# Tuning a minibinder against an Azotobacter-group adhesin

The surface this binder covers, on an adhesin from the Azotobacter group, is mostly beta strand. It offers backbone for strand pairing, with arginine, glutamate and tryptophan side chains alongside.

The target, possibly one domain of the full protein: MALMALLFSAGTLADNDIRLRNMQLITMSHKTYLQGTGVNISGHDLENVAIDLDILKAGQVVGSRIAEARAIGADEAWRIWLPIDIAGSDGFRVRNIRSTRATSEGTAAH

The starting 72-residue minibinder: EEEEIEEKKLYEFNFNGSRVEFFEERRKVGNEWFYRYKLIRINGSKKASIIMDSDGKAEDVLKILLKEFEEL

All structures and binding effects here are predictions from computed interfaces, not measurements. Each step is compared with the baseline, the best design so far. Replacements are always in the binder, and target residues are labelled as such.

## Step 1: E71Q

E71, in the binder's helix, hydrogen-bonds to target N22. If E71Q is made, binding is expected to be comparable, so the baseline stays. Q71 makes a backbone hydrogen bond with target R21 instead, suggesting that the charge is dispensable.

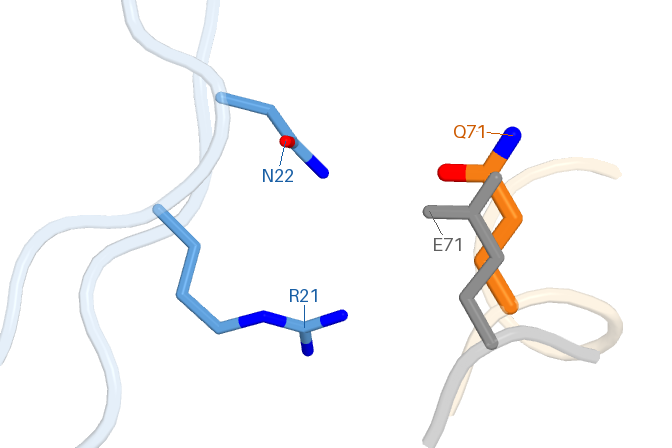
E71Q with target R21 and N22, showing the old side chain in gray, the new in orange and target residues in blue. Throughout, dashed lines are the polar contacts of just the one model drawn; the description keeps to bonds found in a majority of the models.

## Step 2: R36I

R36, on binder strand 3, hydrogen-bonds to the backbone of target A71. For this binder, R36I is predicted to hinder binding and is dropped. The variant has no reliable modelled placement. Isoleucine's side chain cannot donate that hydrogen bond, which may explain the loss.

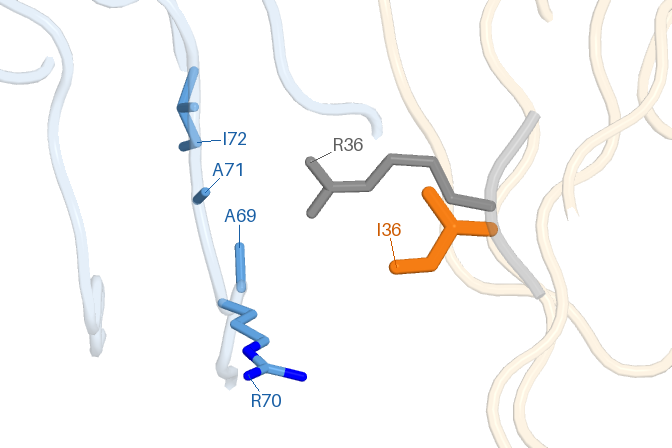
R36I with target A69, R70, A71 and I72.

## Step 3: E68Q

The binder's helical E68 hydrogen-bonds to target T37 and lies against target R79, forming a salt bridge. Our model suggests that E68Q hinders recognition of the target, so E68 stays. No convincing complex emerges. The lost charge is a possible cause, though there are no contacts to confirm it.

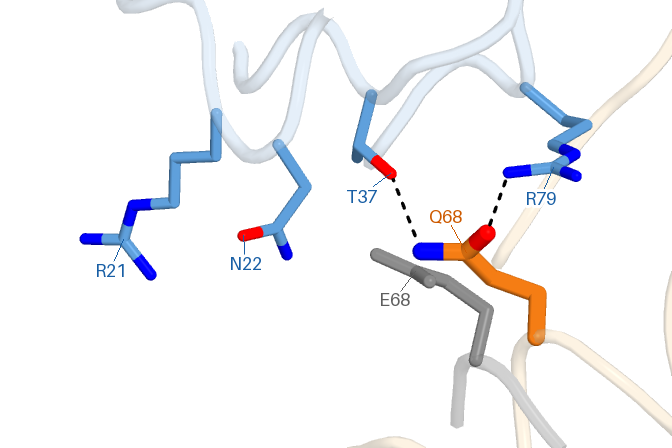
E68Q with target R21, N22, T37 and R79.

## Step 4: E71S

This replacement shortens the side chain that hydrogen-bonds to target N22. Given E71S, the binder is expected to bind no differently, and the baseline stands. Like glutamine, serine makes a backbone hydrogen bond with target R21, so the bond to target N22 seems to contribute little.

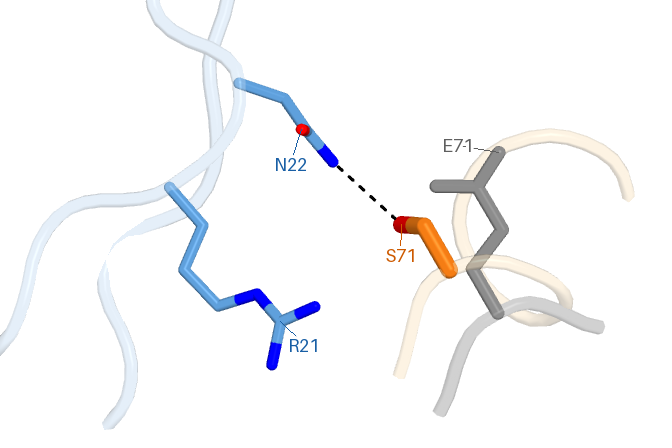
E71S with target R21 and N22.

## Step 5: K38R

K38, on binder strand 3, forms a salt bridge with target E76. In the prediction, K38R seems to help binding, and it joins the baseline. The same bridge remains. Arginine's longer reach and flat guanidinium group may meet the carboxylate with better geometry.

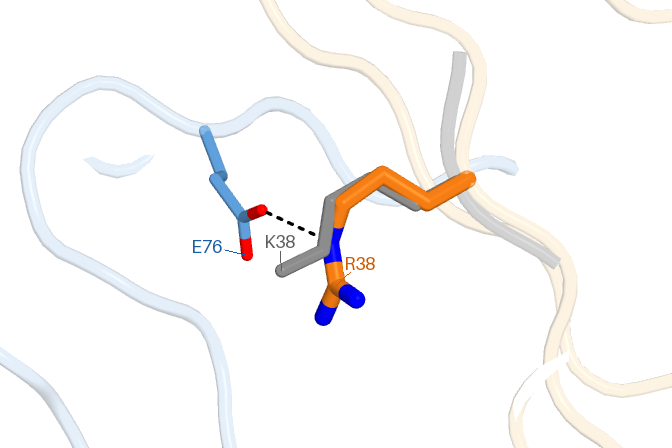
K38R with target E76.

## Step 6: E68S

Serine replaces the glutamate that engages target T37 and R79. After E68S, the binder is predicted to bind as before, and the replacement is not kept. S68 only grazes target R79, and binder E71 loses its hydrogen bond to target N22.

The salt bridge thus looks optional here, and charge alone cannot explain step 3. Glutamine may fit poorly, or the newly added binder R38 may cushion the loss.

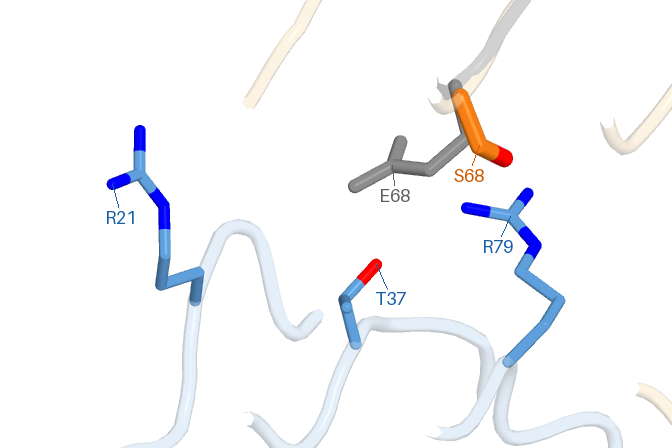
E68S with target R21, T37 and R79.

## Step 7: M52F

M52, on binder strand 4, rests against target R79 and W81. With M52F, binding is predicted to be better, and this becomes the baseline. F52 keeps both partners, while binder E68 switches its hydrogen bond from target T37 to Q35. A rigid aromatic ring probably suits the flat faces of arginine and tryptophan better than flexible methionine does.

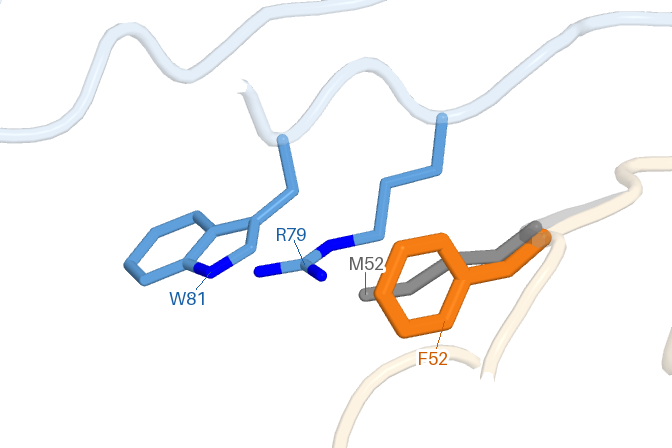
M52F with target R79 and W81.

## Step 8: I51K

Binder I51 touches target I72, E76 and W78, while its backbone pairs with target A77 and R79. I51K is predicted to hinder binding severely and is discarded.

K51 keeps the pairing, forms a salt bridge with target E76 and hydrogen-bonds to the backbone of target A71. However, it loses target I72, binder R36 loses its own bond to target A71, and binder R27 and S49 lose packing. Despite other new contacts nearby, the likely problem is the cost of burying a charge and disturbing its neighbours.

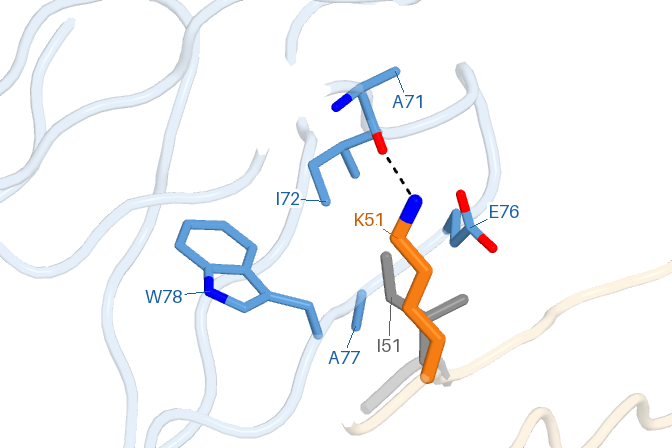
I51K with target A71, I72, E76, A77 and W78.

## Step 9: N43K

N43, on binder strand 3, has no lasting contact with the target. Our model suggests that N43K does not affect recognition, and the baseline is unchanged. Lysine finds no partner either, presumably because it is too far away.

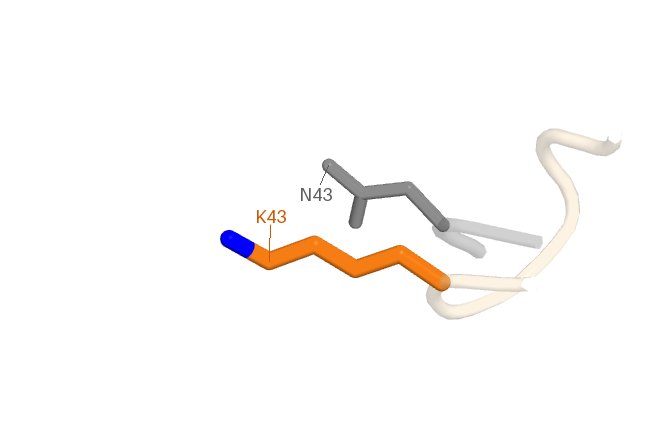
N43K, with no target residue near enough to draw.

## Step 10: F69L

F69 sits in the binder's helix without consistently touching the target. Given F69L, the binder is predicted to bind better, so the replacement is carried forward. L69 also stays off the target, and binder E68 loses its bond to target Q35. The contacts do not explain the gain, though the helix may settle differently within the binder.

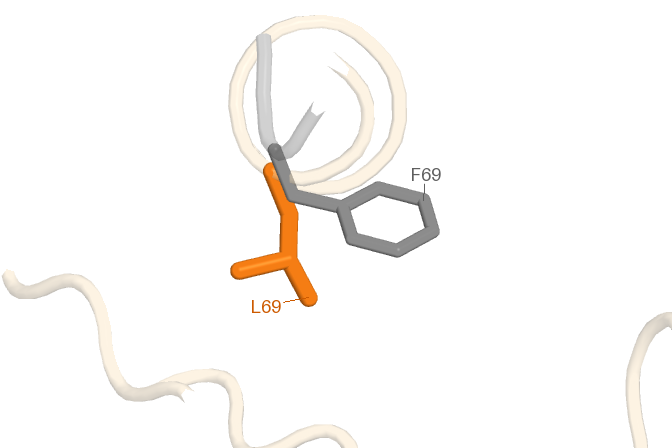
F69L, with no target residue within drawing range.

## Step 11: R38P, I64L, L65H and L72E

Binder R38 pairs with target E76, the helical I64 and L65 lean on target R79, and the terminal L72 touches target A77. Together, these replacements seem to hurt predicted binding badly, and none is kept. The variant cannot be placed with confidence. Proline removes a salt bridge and could distort strand 3, but its effect cannot be separated from the others.

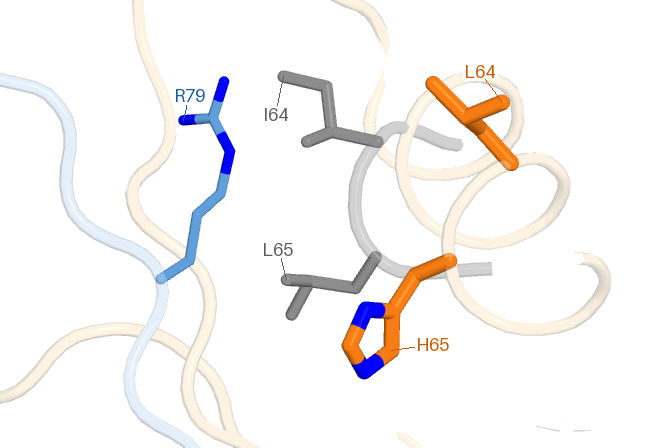
L65H and I64L with target R79, the variant overlaid on the earlier design's pose.

## Step 12: I51V

In this baseline, binder I51 nestles against target I72 and W78. After I51V, the binder is predicted to bind more tightly, making this the new baseline.

V51 touches target E76 and W78 and preserves the backbone pairing. Binder R36 gains a hydrogen bond to the backbone of target R70, binder I50 reaches target W78, and binder E68 regains target T37. Unlike lysine, a compact, uncharged, strand-favoring valine may let the surfaces sit closer.

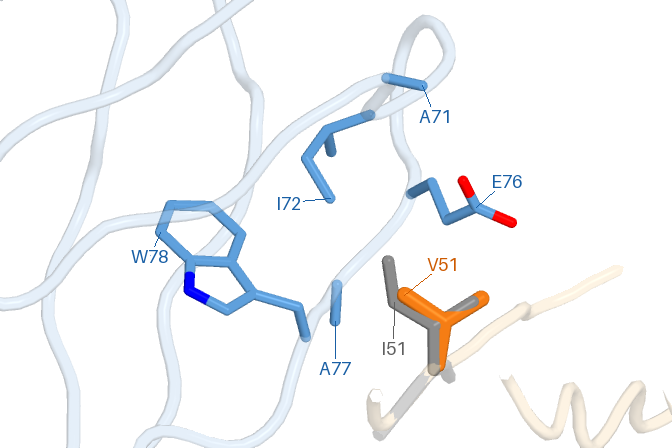
I51V with target A71, I72, E76, A77 and W78.

## Step 13: R38M, I50R, V51Y and F52A

Binder R38 bridges to target E76, while binder residues 50 to 52 cover target E76 through R79, plus W81. If these replacements are made, binding is expected to be far poorer, so the baseline stays. No dependable binding mode is found. The lost bridge, crowding at positions 50 and 51, and the missing ring at 52 could all contribute.

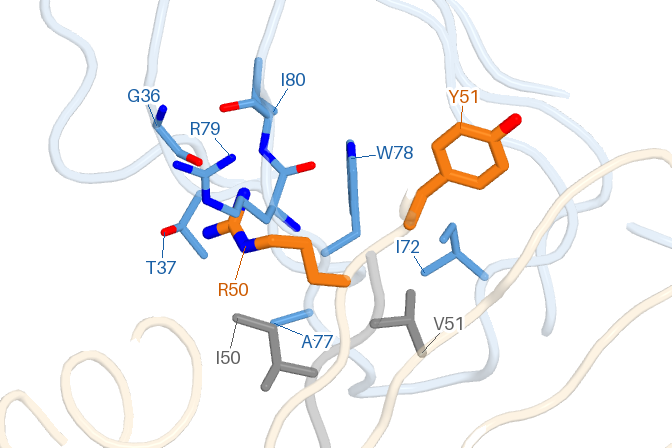
V51Y and I50R overlaid on the earlier design's pose, with target G36, T37, I72, A77, W78, R79 and I80.

## Step 14: N16K, S18A, F22A and E25I

N16 lies in a binder loop and the others on strand 2. Only E25 reaches the target, brushing its R70. For this binder, the set is predicted to help binding and is adopted. None of the new residues holds a target contact, but binder R38 gains a hydrogen bond to the backbone of target A109. The benefit may be indirect, and no single replacement can take the credit.

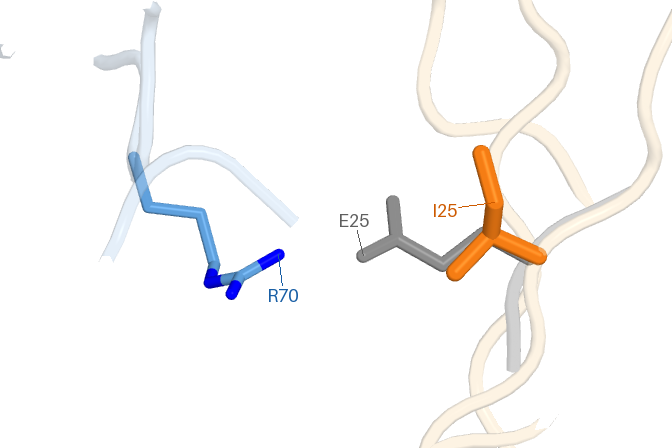
E25I with target R70.

## Step 15: I5F

I5, on binder strand 1, lies against target H110. Our model suggests that I5F leaves recognition unchanged, so I5 stays. Phenylalanine touches the same histidine, and its extra bulk apparently adds little.

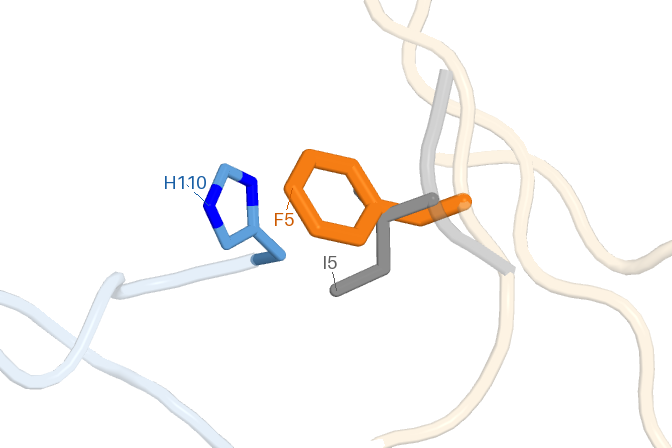
I5F with target H110.

## Step 16: I50V

I50, on binder strand 4, contacts target A77 and W78. Given I50V, the binder is expected to bind much worse, so isoleucine stays. V50 keeps target A77 but no longer reaches target W78. The missing methyl group may leave a gap, which outweighs any relief from binder R36 moving away from the like charge of target R70.

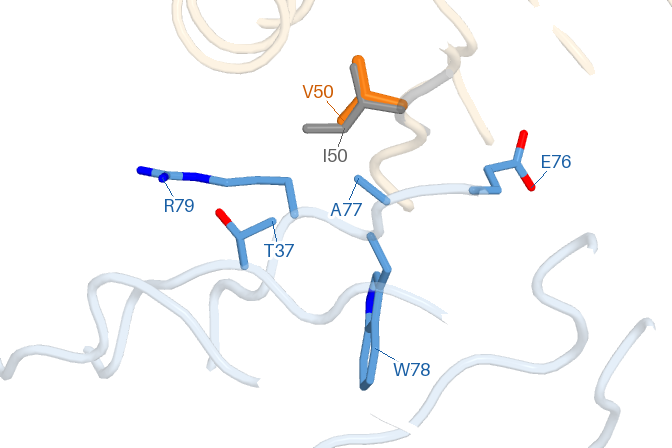
I50V with target T37, E76, A77, W78 and R79.

## The resulting design

The best design comes from step 14 and carries N16K, S18A, F22A, E25I, K38R, I51V, M52F and F69L. It is predicted to bind far better than the start, with a confidently modelled interface.

Its sequence: EEEEIEEKKLYEFNFKGARVEAFEIRRKVGNEWFYRYRLIRINGSKKASIVFDSDGKAEDVLKILLKELEEL

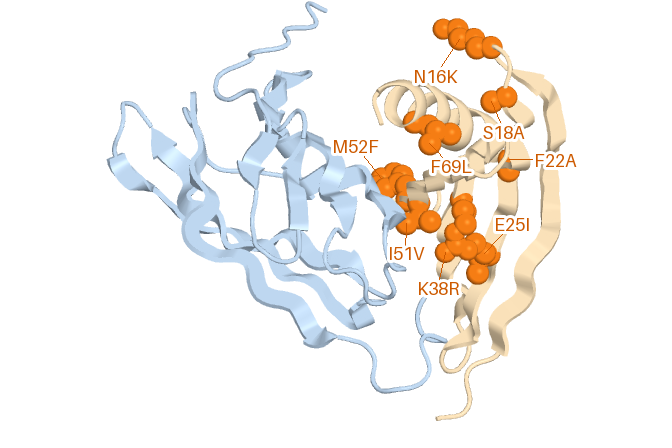
The final complex, with the target in pale blue, the binder in pale orange and side chains that differ from the start as orange spheres.

## What this target wants

The predictions favor a binder strand, here residues 49 to 52, that pairs with the backbone of target A77 and R79 and carries closely fitted nonpolar side chains. That means isoleucine at 50 to reach target W78, the smaller valine at 51, and phenylalanine at 52 against target R79 and W81. Beside that strand, they favor arginine at 36 for the backbone of target R70 and A71, and arginine at 38 for target E76.

Binder positions 5, 43 and 71 tolerate the replacements tried, while 68 accepts serine but fares worse with glutamine on an earlier baseline. Residues outside the interface also deserve attention, as leucine at 69 suggests. The predictions argue against shortening 50, putting lysine at 51 or isoleucine at 36, and replacing several contact residues at once with very different chemistry.